The target is rubrerythrin from Geobacteraceae: MKHRTKTGTKDVLEVCKGVELACAKLYHYFADLFKNDRESLLLWLNAAMEEENHARLFALVDKLRHDDIIEPIQIDLAEAEVTLQQVRSLVRKVKKNPPSMEEALRLAMELKANLDAFMMENVITFSHKSFEKLFQPITNSDNKHLEALQKAYHRITA

The starting design is a 63-residue minibinder: MTKEQRKLLRKLVRKALKYFPDPNPEDKEFLVNYVLNYALLLDDGDDWDAEAVKEVLEEILDE

Here is the predicted structure of the unmutated complex.
Amino acid sequence: MKHRTKTGTKDVLEVCKGVELACAKLYHYFADLFKNDRESLLLWLNAAMEEENHARLFALVDKLRHDDIIEPIQIDLAEAEVTLQQVRSLVRKVKKNPPSMEEALRLAMELKANLDAFMMENVITFSHKSFEKLFQPITNSDNKHLEALQKAYHRITA
Amino acid sequence: MTKEQRKLLRKLVRKALKYFPDPNPEDKEFLVNYVLNYALLLDDGDDWDAEAVKEVLEEILDE
């Protein structure tokens, strides 16, 4: 709904949603690439679903921002757009030169570190703890997936 | 659930089954969650139901 929307804020949320979906696309590619190993398949499918859940949260927050649910967003639109293009470029690069499982895990861990500023928990600051609790089931999964990536990496590199 | 919703679920289940061509019970639990997640992503205005997804999954597996 666009009664009195902040165009810049809406554009930033939409680009951040795009970043999450581009990450999900990368992880689905890895799921397909490593699907013959069940543990690897599940790792990458879970990673993709996490990013898609974050994309849904960005869309939901965008619908609700008129109720002062979140604090003003400090992320610059141009920076967000550059970030989106970097992730899309990475997707094209890995499809052209498919990585090993070790390389895919390293890429994913580096990606999560490089995208930290654009992650939902750093872009969205709820104005009140009651709102924060309401969305907590969607927001609580990020560190579990990073830990799963790290465990998988250590296992294959030990 | 409408005919259009069922058609979407069947499409999503068939795509997901490419990852699990002979799913065991644990795979079926994952598939239901996976398909439900995608249904919500594509059509977030509907109340998608895990039981509906399970029903469609079993239908397709019996084909």
């Amino acid at each position: 709904m666009k009664h009195r929307t902040k165009t810049g804020t809406k554009d930033v949320l939409e680009v951040c949603k795009g970043v999450e979906l581009a990450c999900a696309k990368l992880y689905h590619y890895f799921a397909d690439l490593f699907k013959n190993d069940r543990e690897s398949l599940l790792l990458w499918l879970n990673a993709a679903m996490e990013e898609e859940n974050h994309a849904r949260l960005f869309a939901l927050v965008d619908k609700l921002r008129h109720d002062d649910i979140i604090e003003p967003i400090q992320i610059d639109l141009a920076e967000a757009e550059v970030t989106l293009q970097q992730v899309r470029s990475l997707v094209r690069k890995v499809k052209k030169n498919p990585p090993s499982m070790e390389e895919a895990l390293r890429l994913a861990m580096e990606l999560k570190a490089n995208l930290d500023a654009f992650m939902m928990e750093n872009v969205i600051t709820f104005s009140h703890k009651s709102f924060e609790k309401l969305f907590q089931p969607i927001t609580n999964s990020d560190n579990k997936h990073l830990e799963a990536l790290q465990k998988a990496y250590h296992r294959i590199t030990a | 659930m409408t005919k259009e919703q069922r058609k979407l679920l069947r499409k999503l289940v068939r795509k997901a089954l490419k990852y699990f061509p002979d799913p065991n019970p644990e795979d079926k639990e994952f598939l239901v969650n996976y398909v439900l997640n995608y249904a919500l992503l594509l059509d977030d205005g509907d109340d998608w139901d895990a039981e509906a997804v399970k029903e469609v999954l079993e239908e397709i597996l019996d084909e």

The site is a helical surface with a hydrophobic patch formed by target Leu41, Leu42, Leu45 and Met49. Its polar and charged residues include His28, Asp32, Arg38, Glu52, Arg56 and Lys63. The binder meets it mainly through its second helix, with further contacts from the first helix and the loops.

Nothing here is tested at the bench; all structures and effects on binding are computed. Each mutant adds one swap to the running best, initially the starting design, and the swap is carried forward only if predicted binding improves.

## Mutant 1: position 27

Glutamate goes in place of binder Asp27, a second-helix residue that forms a salt bridge with target Arg38. Upon this swap, the complex is predicted to form less readily. The mutant cannot be placed reliably on the target. Since the charge is conserved, the extra side-chain length is the likely problem.

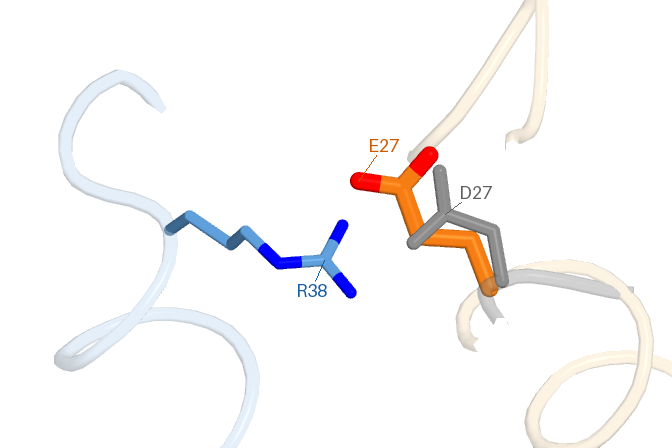
Glutamate (orange) in place of binder Asp27 (gray) is shown with target Arg38 (blue), with the mutant laid onto the earlier design's pose. Only one of the repeated predictions is pictured each time, with dashes for its possible hydrogen bonds; the text follows the consensus of the predictions, so the two can differ.

## Mutant 2: position 19

This mutant has glycine in place of Tyr19, which reaches from the first helix to target Ala31, Asp32, Leu41 and Leu45. When the swap is introduced, predicted binding is weakened. The binder adopts a different pose, in which the glycine only grazes target Lys63 and His66. The ring probably helps to fix the original orientation.

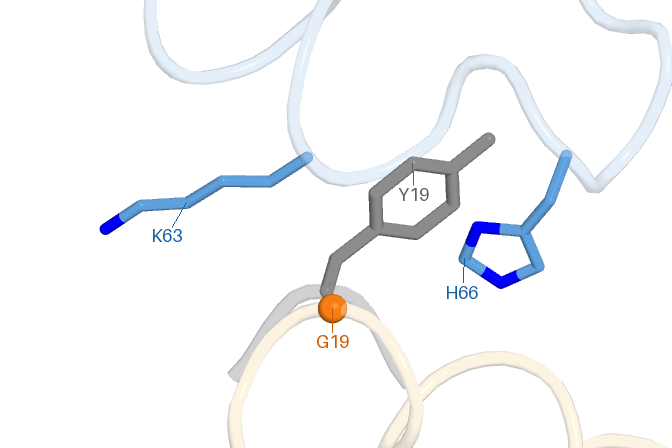
Glycine in place of binder Tyr19 is shown with target Lys63 and His66, with the old binder laid onto the new pose.

## Mutant 3: position 27

Threonine goes in place of binder Asp27, a partner of target Arg38. Against the running best, this swap likely loses on binding by a wide margin. No dependable pose emerges. Threonine is uncharged and branches close to the backbone, so it cannot form the salt bridge and may also suit the helix poorly.

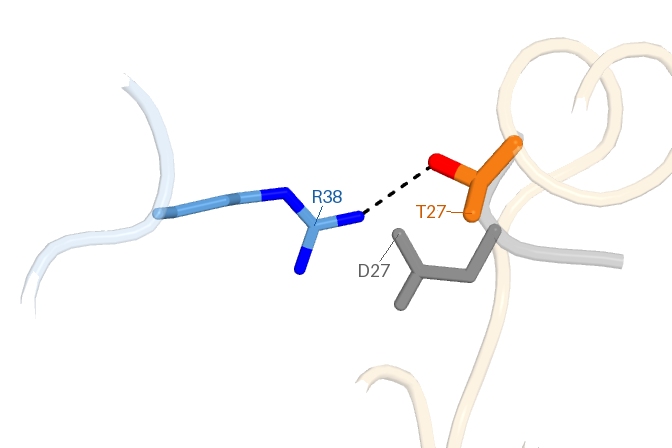
Threonine in place of binder Asp27 is shown with target Arg38.

## Mutant 4: position 34

The swap is phenylalanine in place of Tyr34, a second-helix residue that hydrogen-bonds to target His28 and lies against it, Leu45 and Met49. Upon this change, the complex is predicted to form far less readily. The binder's placement becomes uncertain. Only the hydroxyl is removed, which suggests that its bond to the histidine matters.

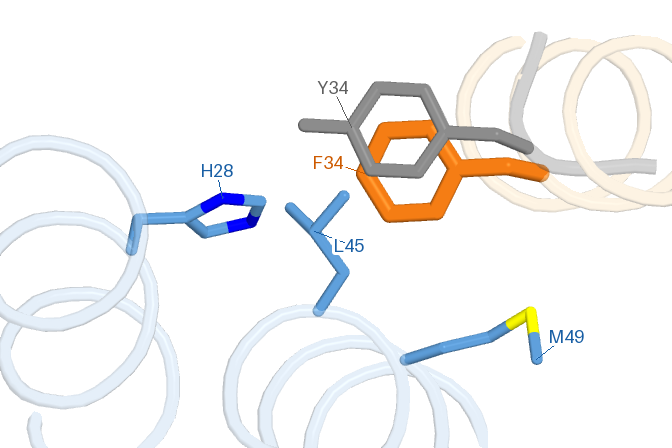
Phenylalanine in place of binder Tyr34 is shown with target His28, Leu45 and Met49.

## Mutant 5: position 30

Tryptophan goes in place of Phe30, which projects from the second helix onto target Leu42, Leu45 and Met49. When it is introduced into the running best, modelled binding is weakened. The pose is too uncertain to assign contacts, but the larger ring may fit the patch less well.

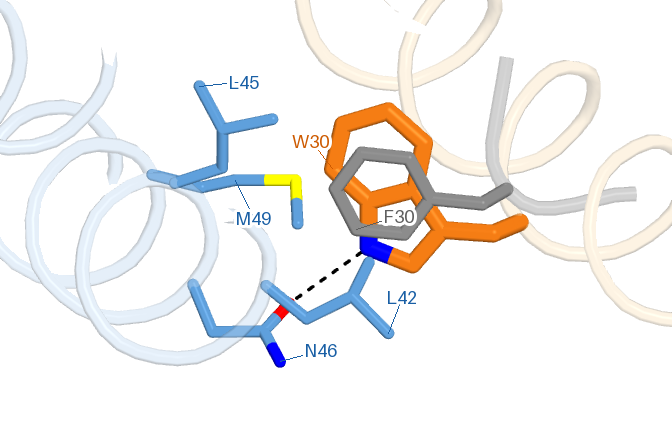
Tryptophan in place of binder Phe30 is shown with target Leu42, Leu45, Asn46 and Met49.

## Mutant 6: position 45

This mutant has aspartate in place of Gly45, a loop residue with no lasting target contact. Against the running best, it likely wins on binding by a wide margin. The aspartate forms a salt bridge with target Lys63, which already pairs with binder Asp44. The added attraction probably secures this end of the interface, and replacing glycine may also stiffen the loop. The swap is carried forward.

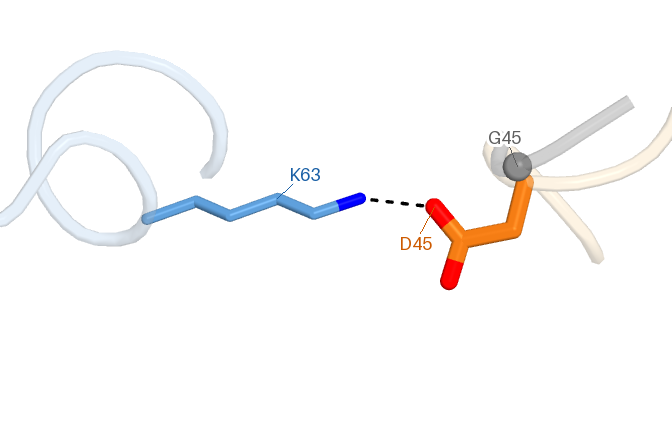
Aspartate in place of binder Gly45 is shown with target Lys63.

## Mutant 7: position 38

Lysine goes in place of Tyr38, a second-helix residue that rests against target Glu52 in the running best. Upon this swap, the complex is predicted to form more readily. Lysine keeps that contact and adds a salt bridge to the glutamate, while binder Tyr34 stops packing against target His28. The charge pairing appears to outweigh that loss. Lys38 joins Asp45 in the running best.

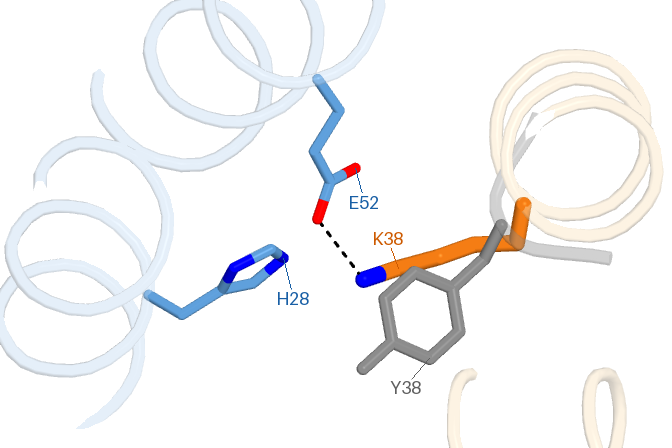
Lysine in place of binder Tyr38 is shown with target His28 and Glu52.

## Mutant 8: position 26

The swap is aspartate in place of Glu26, a second-helix residue salt-bridged to target Arg38. When it is introduced, predicted binding is essentially unchanged. The shorter acid scarcely reaches the arginine. This bridge seems dispensable, perhaps because binder Asp27 still supplies one.

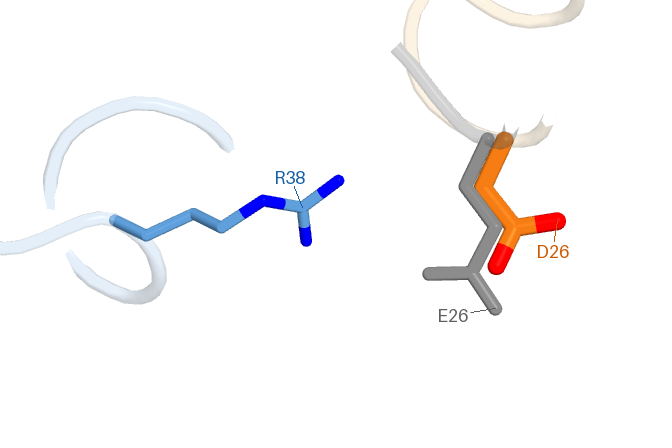
Aspartate in place of binder Glu26 is shown with target Arg38.

## Mutant 9: position 46

Glutamate goes in place of Asp46, a loop residue without a persistent target contact. Against the running best, this swap likely ties on binding. Glutamate finds no stable partner either, so side-chain length presumably matters little here.

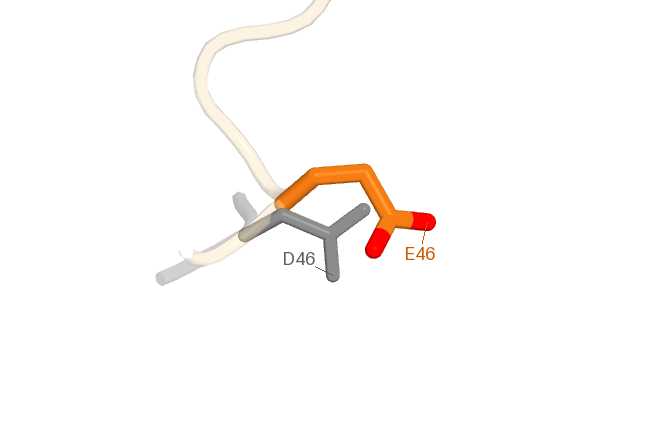
Glutamate in place of binder Asp46 is shown, with no target residue close enough to draw.

## Mutant 10: position 27

This mutant has tyrosine in place of Asp27, which pairs with target Arg38. Upon the swap, the complex is expected to form far less readily. The ring lies against the arginine without a salt bridge. Target His28 gains packing from binder Tyr34 and a hydrogen bond from binder Lys38, but these do not compensate. Together with the glutamate and threonine results, this suggests a need for both negative charge and short reach.

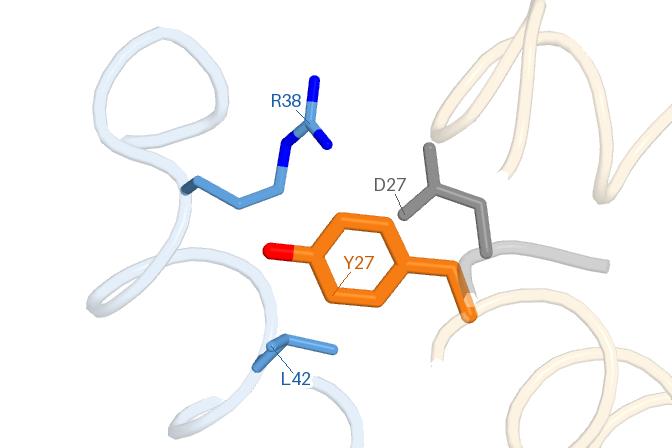
Tyrosine in place of binder Asp27 is shown with target Arg38 and Leu42.

## Mutant 11: position 19

Arginine goes in place of binder Tyr19, which covers target Ala31, Asp32, Leu41 and Leu45. When it is introduced into the running best, computed binding is weakened. Arginine keeps the leucine contacts, forms a salt bridge with target Asp32 and hydrogen-bonds to target His28. However, binder Tyr34 trades its hydrogen bond to that histidine for packing, and binder Lys38 no longer packs against target Glu52. The new polar contacts may come at the expense of more useful ones.

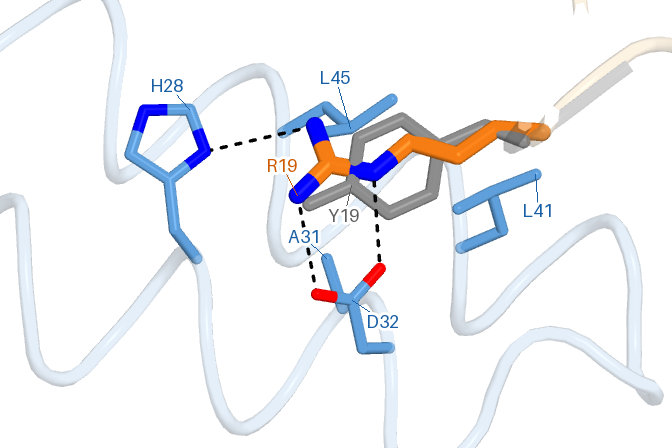
Arginine in place of binder Tyr19 is shown with target His28, Ala31, Asp32, Leu41 and Leu45.

## Mutant 12: position 33

The swap is lysine in place of Asn33, a second-helix residue that just brushes target Met49. Against the running best, it likely ties on binding. Lysine makes fuller contact with the methionine, which may add little because binder Phe30, Tyr34 and Asn37 already cover it.

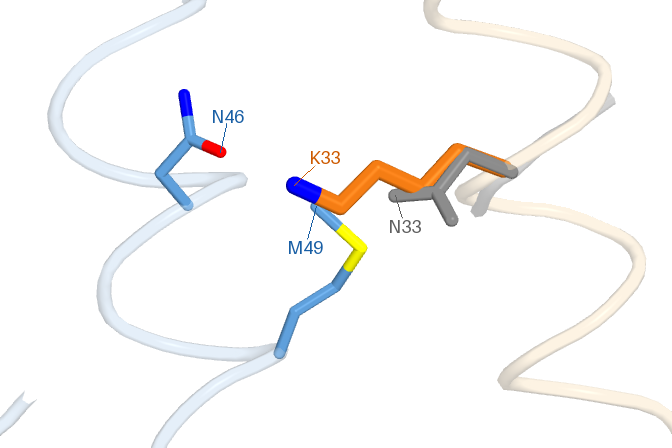
Lysine in place of binder Asn33 is shown with target Asn46 and Met49.

## Mutant 13: position 24

Threonine goes in place of Asn24, a loop residue in marginal contact with target Arg38. Upon this swap, the complex is predicted to form about as readily. Threonine's contact with the arginine is also marginal, so the position probably contributes little.

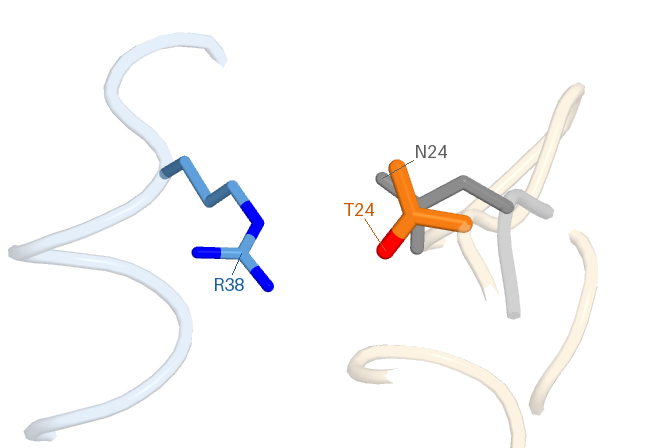
Threonine in place of binder Asn24 is shown with target Arg38.

## Mutant 14: position 19

This mutant has isoleucine in place of Tyr19, whose ring spans target Ala31, Asp32, Leu41 and Leu45. When the swap is introduced, predicted binding is greatly weakened. Isoleucine reaches only the leucines. Binder Phe20 and Tyr34 both lose target Leu45, and the hydrogen bond to target His28 passes from binder Tyr34 to Lys38. Tyr19 therefore seems to help position the neighboring rings, although the contacts do not establish why isoleucine costs more than glycine did earlier.

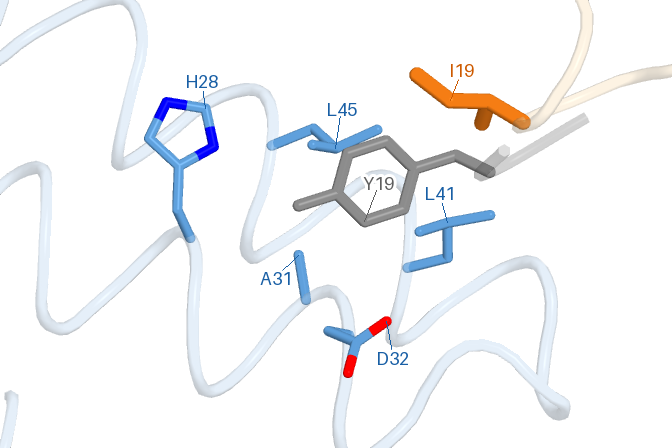
Isoleucine in place of binder Tyr19 is shown with target His28, Ala31, Asp32, Leu41 and Leu45.

## Mutant 15: position 30

Leucine goes in place of binder Phe30, which sits on target Leu42, Leu45 and Met49. Against the running best, this swap likely loses heavily on binding. Leucine only skims those residues and target Asn46, and binder Asn37 loses its contact with the methionine. Binder Tyr34 and Lys38 gain contacts with target His28, but the smaller side chain probably leaves the hydrophobic patch underfilled.

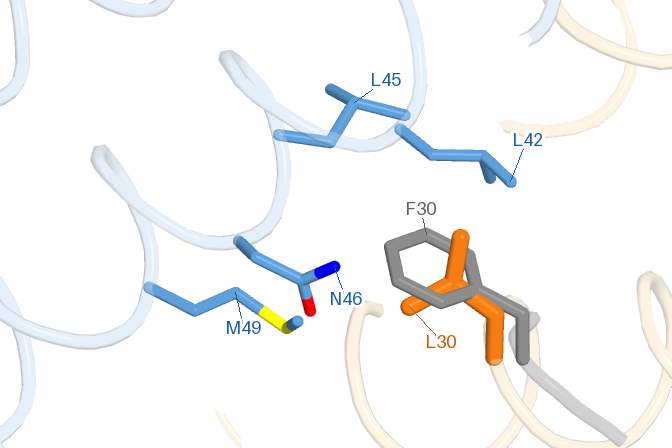
Leucine in place of binder Phe30 is shown with target Leu42, Leu45, Asn46 and Met49.

## Mutant 16: position 33

The swap is threonine in place of binder Asn33, which lightly touches target Met49. Upon this change, the complex is expected to form about as readily. Threonine settles against the methionine as lysine does, again suggesting that extra packing here has little value.

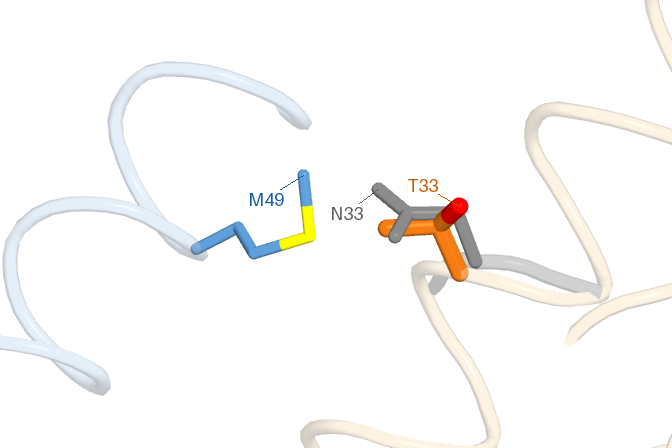
Threonine in place of binder Asn33 is shown with target Met49.

## Mutant 17: position 44

Glycine goes in place of Asp44, a loop residue salt-bridged to target Lys63. When it is introduced into the running best, modelled binding is essentially unchanged. Glycine makes no sustained contact with the target. The neighboring binder Asp45 is probably a sufficient partner for the lysine.

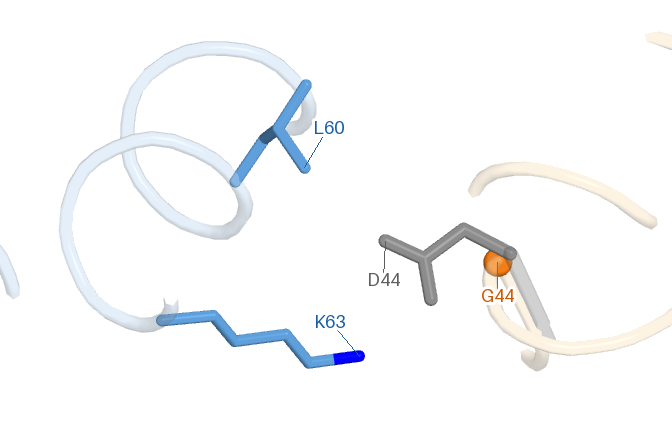
Glycine in place of binder Asp44 is shown with target Leu60 and Lys63.

## Mutant 18: position 40

This mutant has methionine in place of Leu40, a second-helix residue lying against target Arg56. Against the running best, it likely ties on binding. Methionine keeps the contact, so either nonpolar side chain appears adequate.

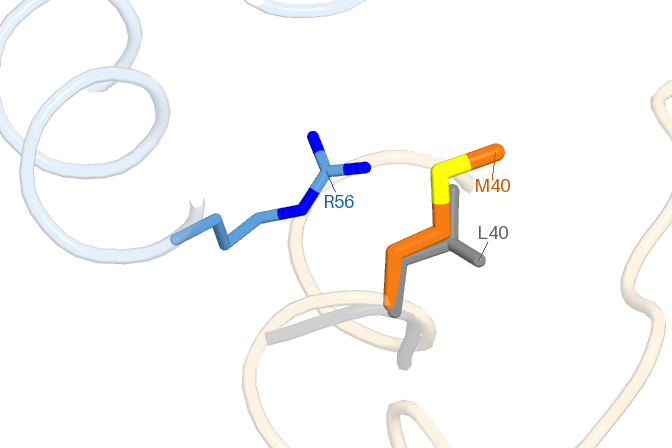
Methionine in place of binder Leu40 is shown with target Arg56.

## Mutant 19: position 30

Methionine goes in place of binder Phe30, which contacts target Leu42, Leu45 and Met49. Upon this swap, the complex is predicted to form far less readily. Of those contacts, the one with Leu42 is lost. At target His28, binder Tyr34 exchanges its hydrogen bond for packing, and binder Lys38 gains a hydrogen bond. With tryptophan and leucine also disfavored, the patch seems to select for the shape of phenylalanine as well as its hydrophobicity.

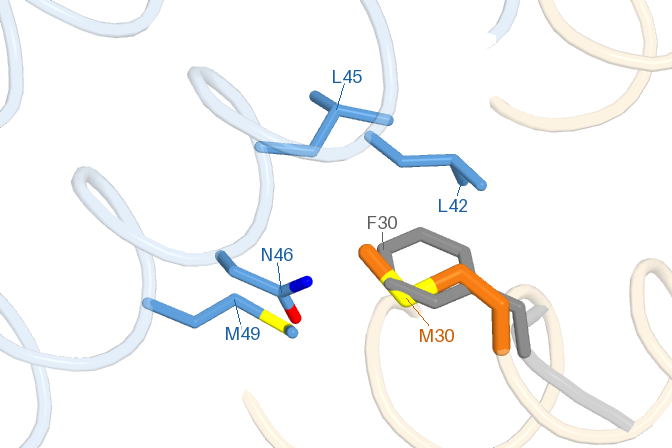
Methionine in place of binder Phe30 is shown with target Leu42, Leu45, Asn46 and Met49.

## The final design

The best design overall has aspartate in place of Gly45 and lysine in place of Tyr38. It is predicted to bind far better than the starting design, and its interface is modelled with confidence.

Its sequence is: MTKEQRKLLRKLVRKALKYFPDPNPEDKEFLVNYVLNKALLLDDDDDWDAEAVKEVLEEILDE

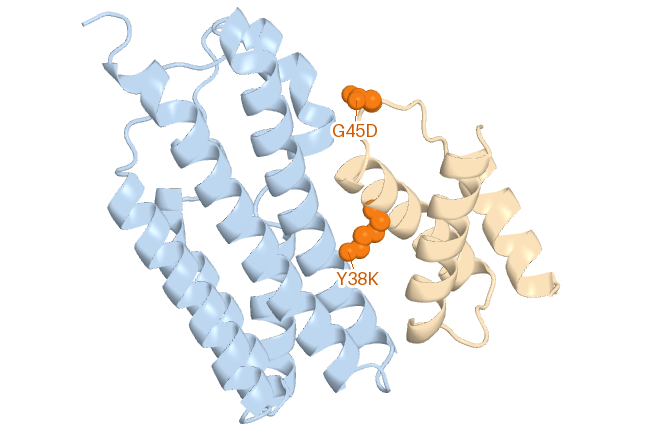
The whole final complex is shown with the target in pale blue, the binder in pale orange and the side chains that differ from the start as orange spheres.

## What the target wants from a binder

The predictions favor an aromatic cluster over the target's hydrophobic patch: tyrosine at binder position 19, phenylalanine at 30, and tyrosine at 34, whose hydroxyl bonds to target His28. Binder Phe20 also covers the patch but is not varied.

Around this cluster, they favor complementary charges: binder Asp27 for target Arg38, binder Lys38 for target Glu52, and binder Asp45 for target Lys63. With these present, binder positions 24, 26, 33, 40, 44 and 46 tolerate the individual swaps tried.

The predictions argue against lengthening or neutralizing binder Asp27, removing the hydroxyl of Tyr34, or replacing the rings of Tyr19 and Phe30, even with the other hydrophobic side chains tried.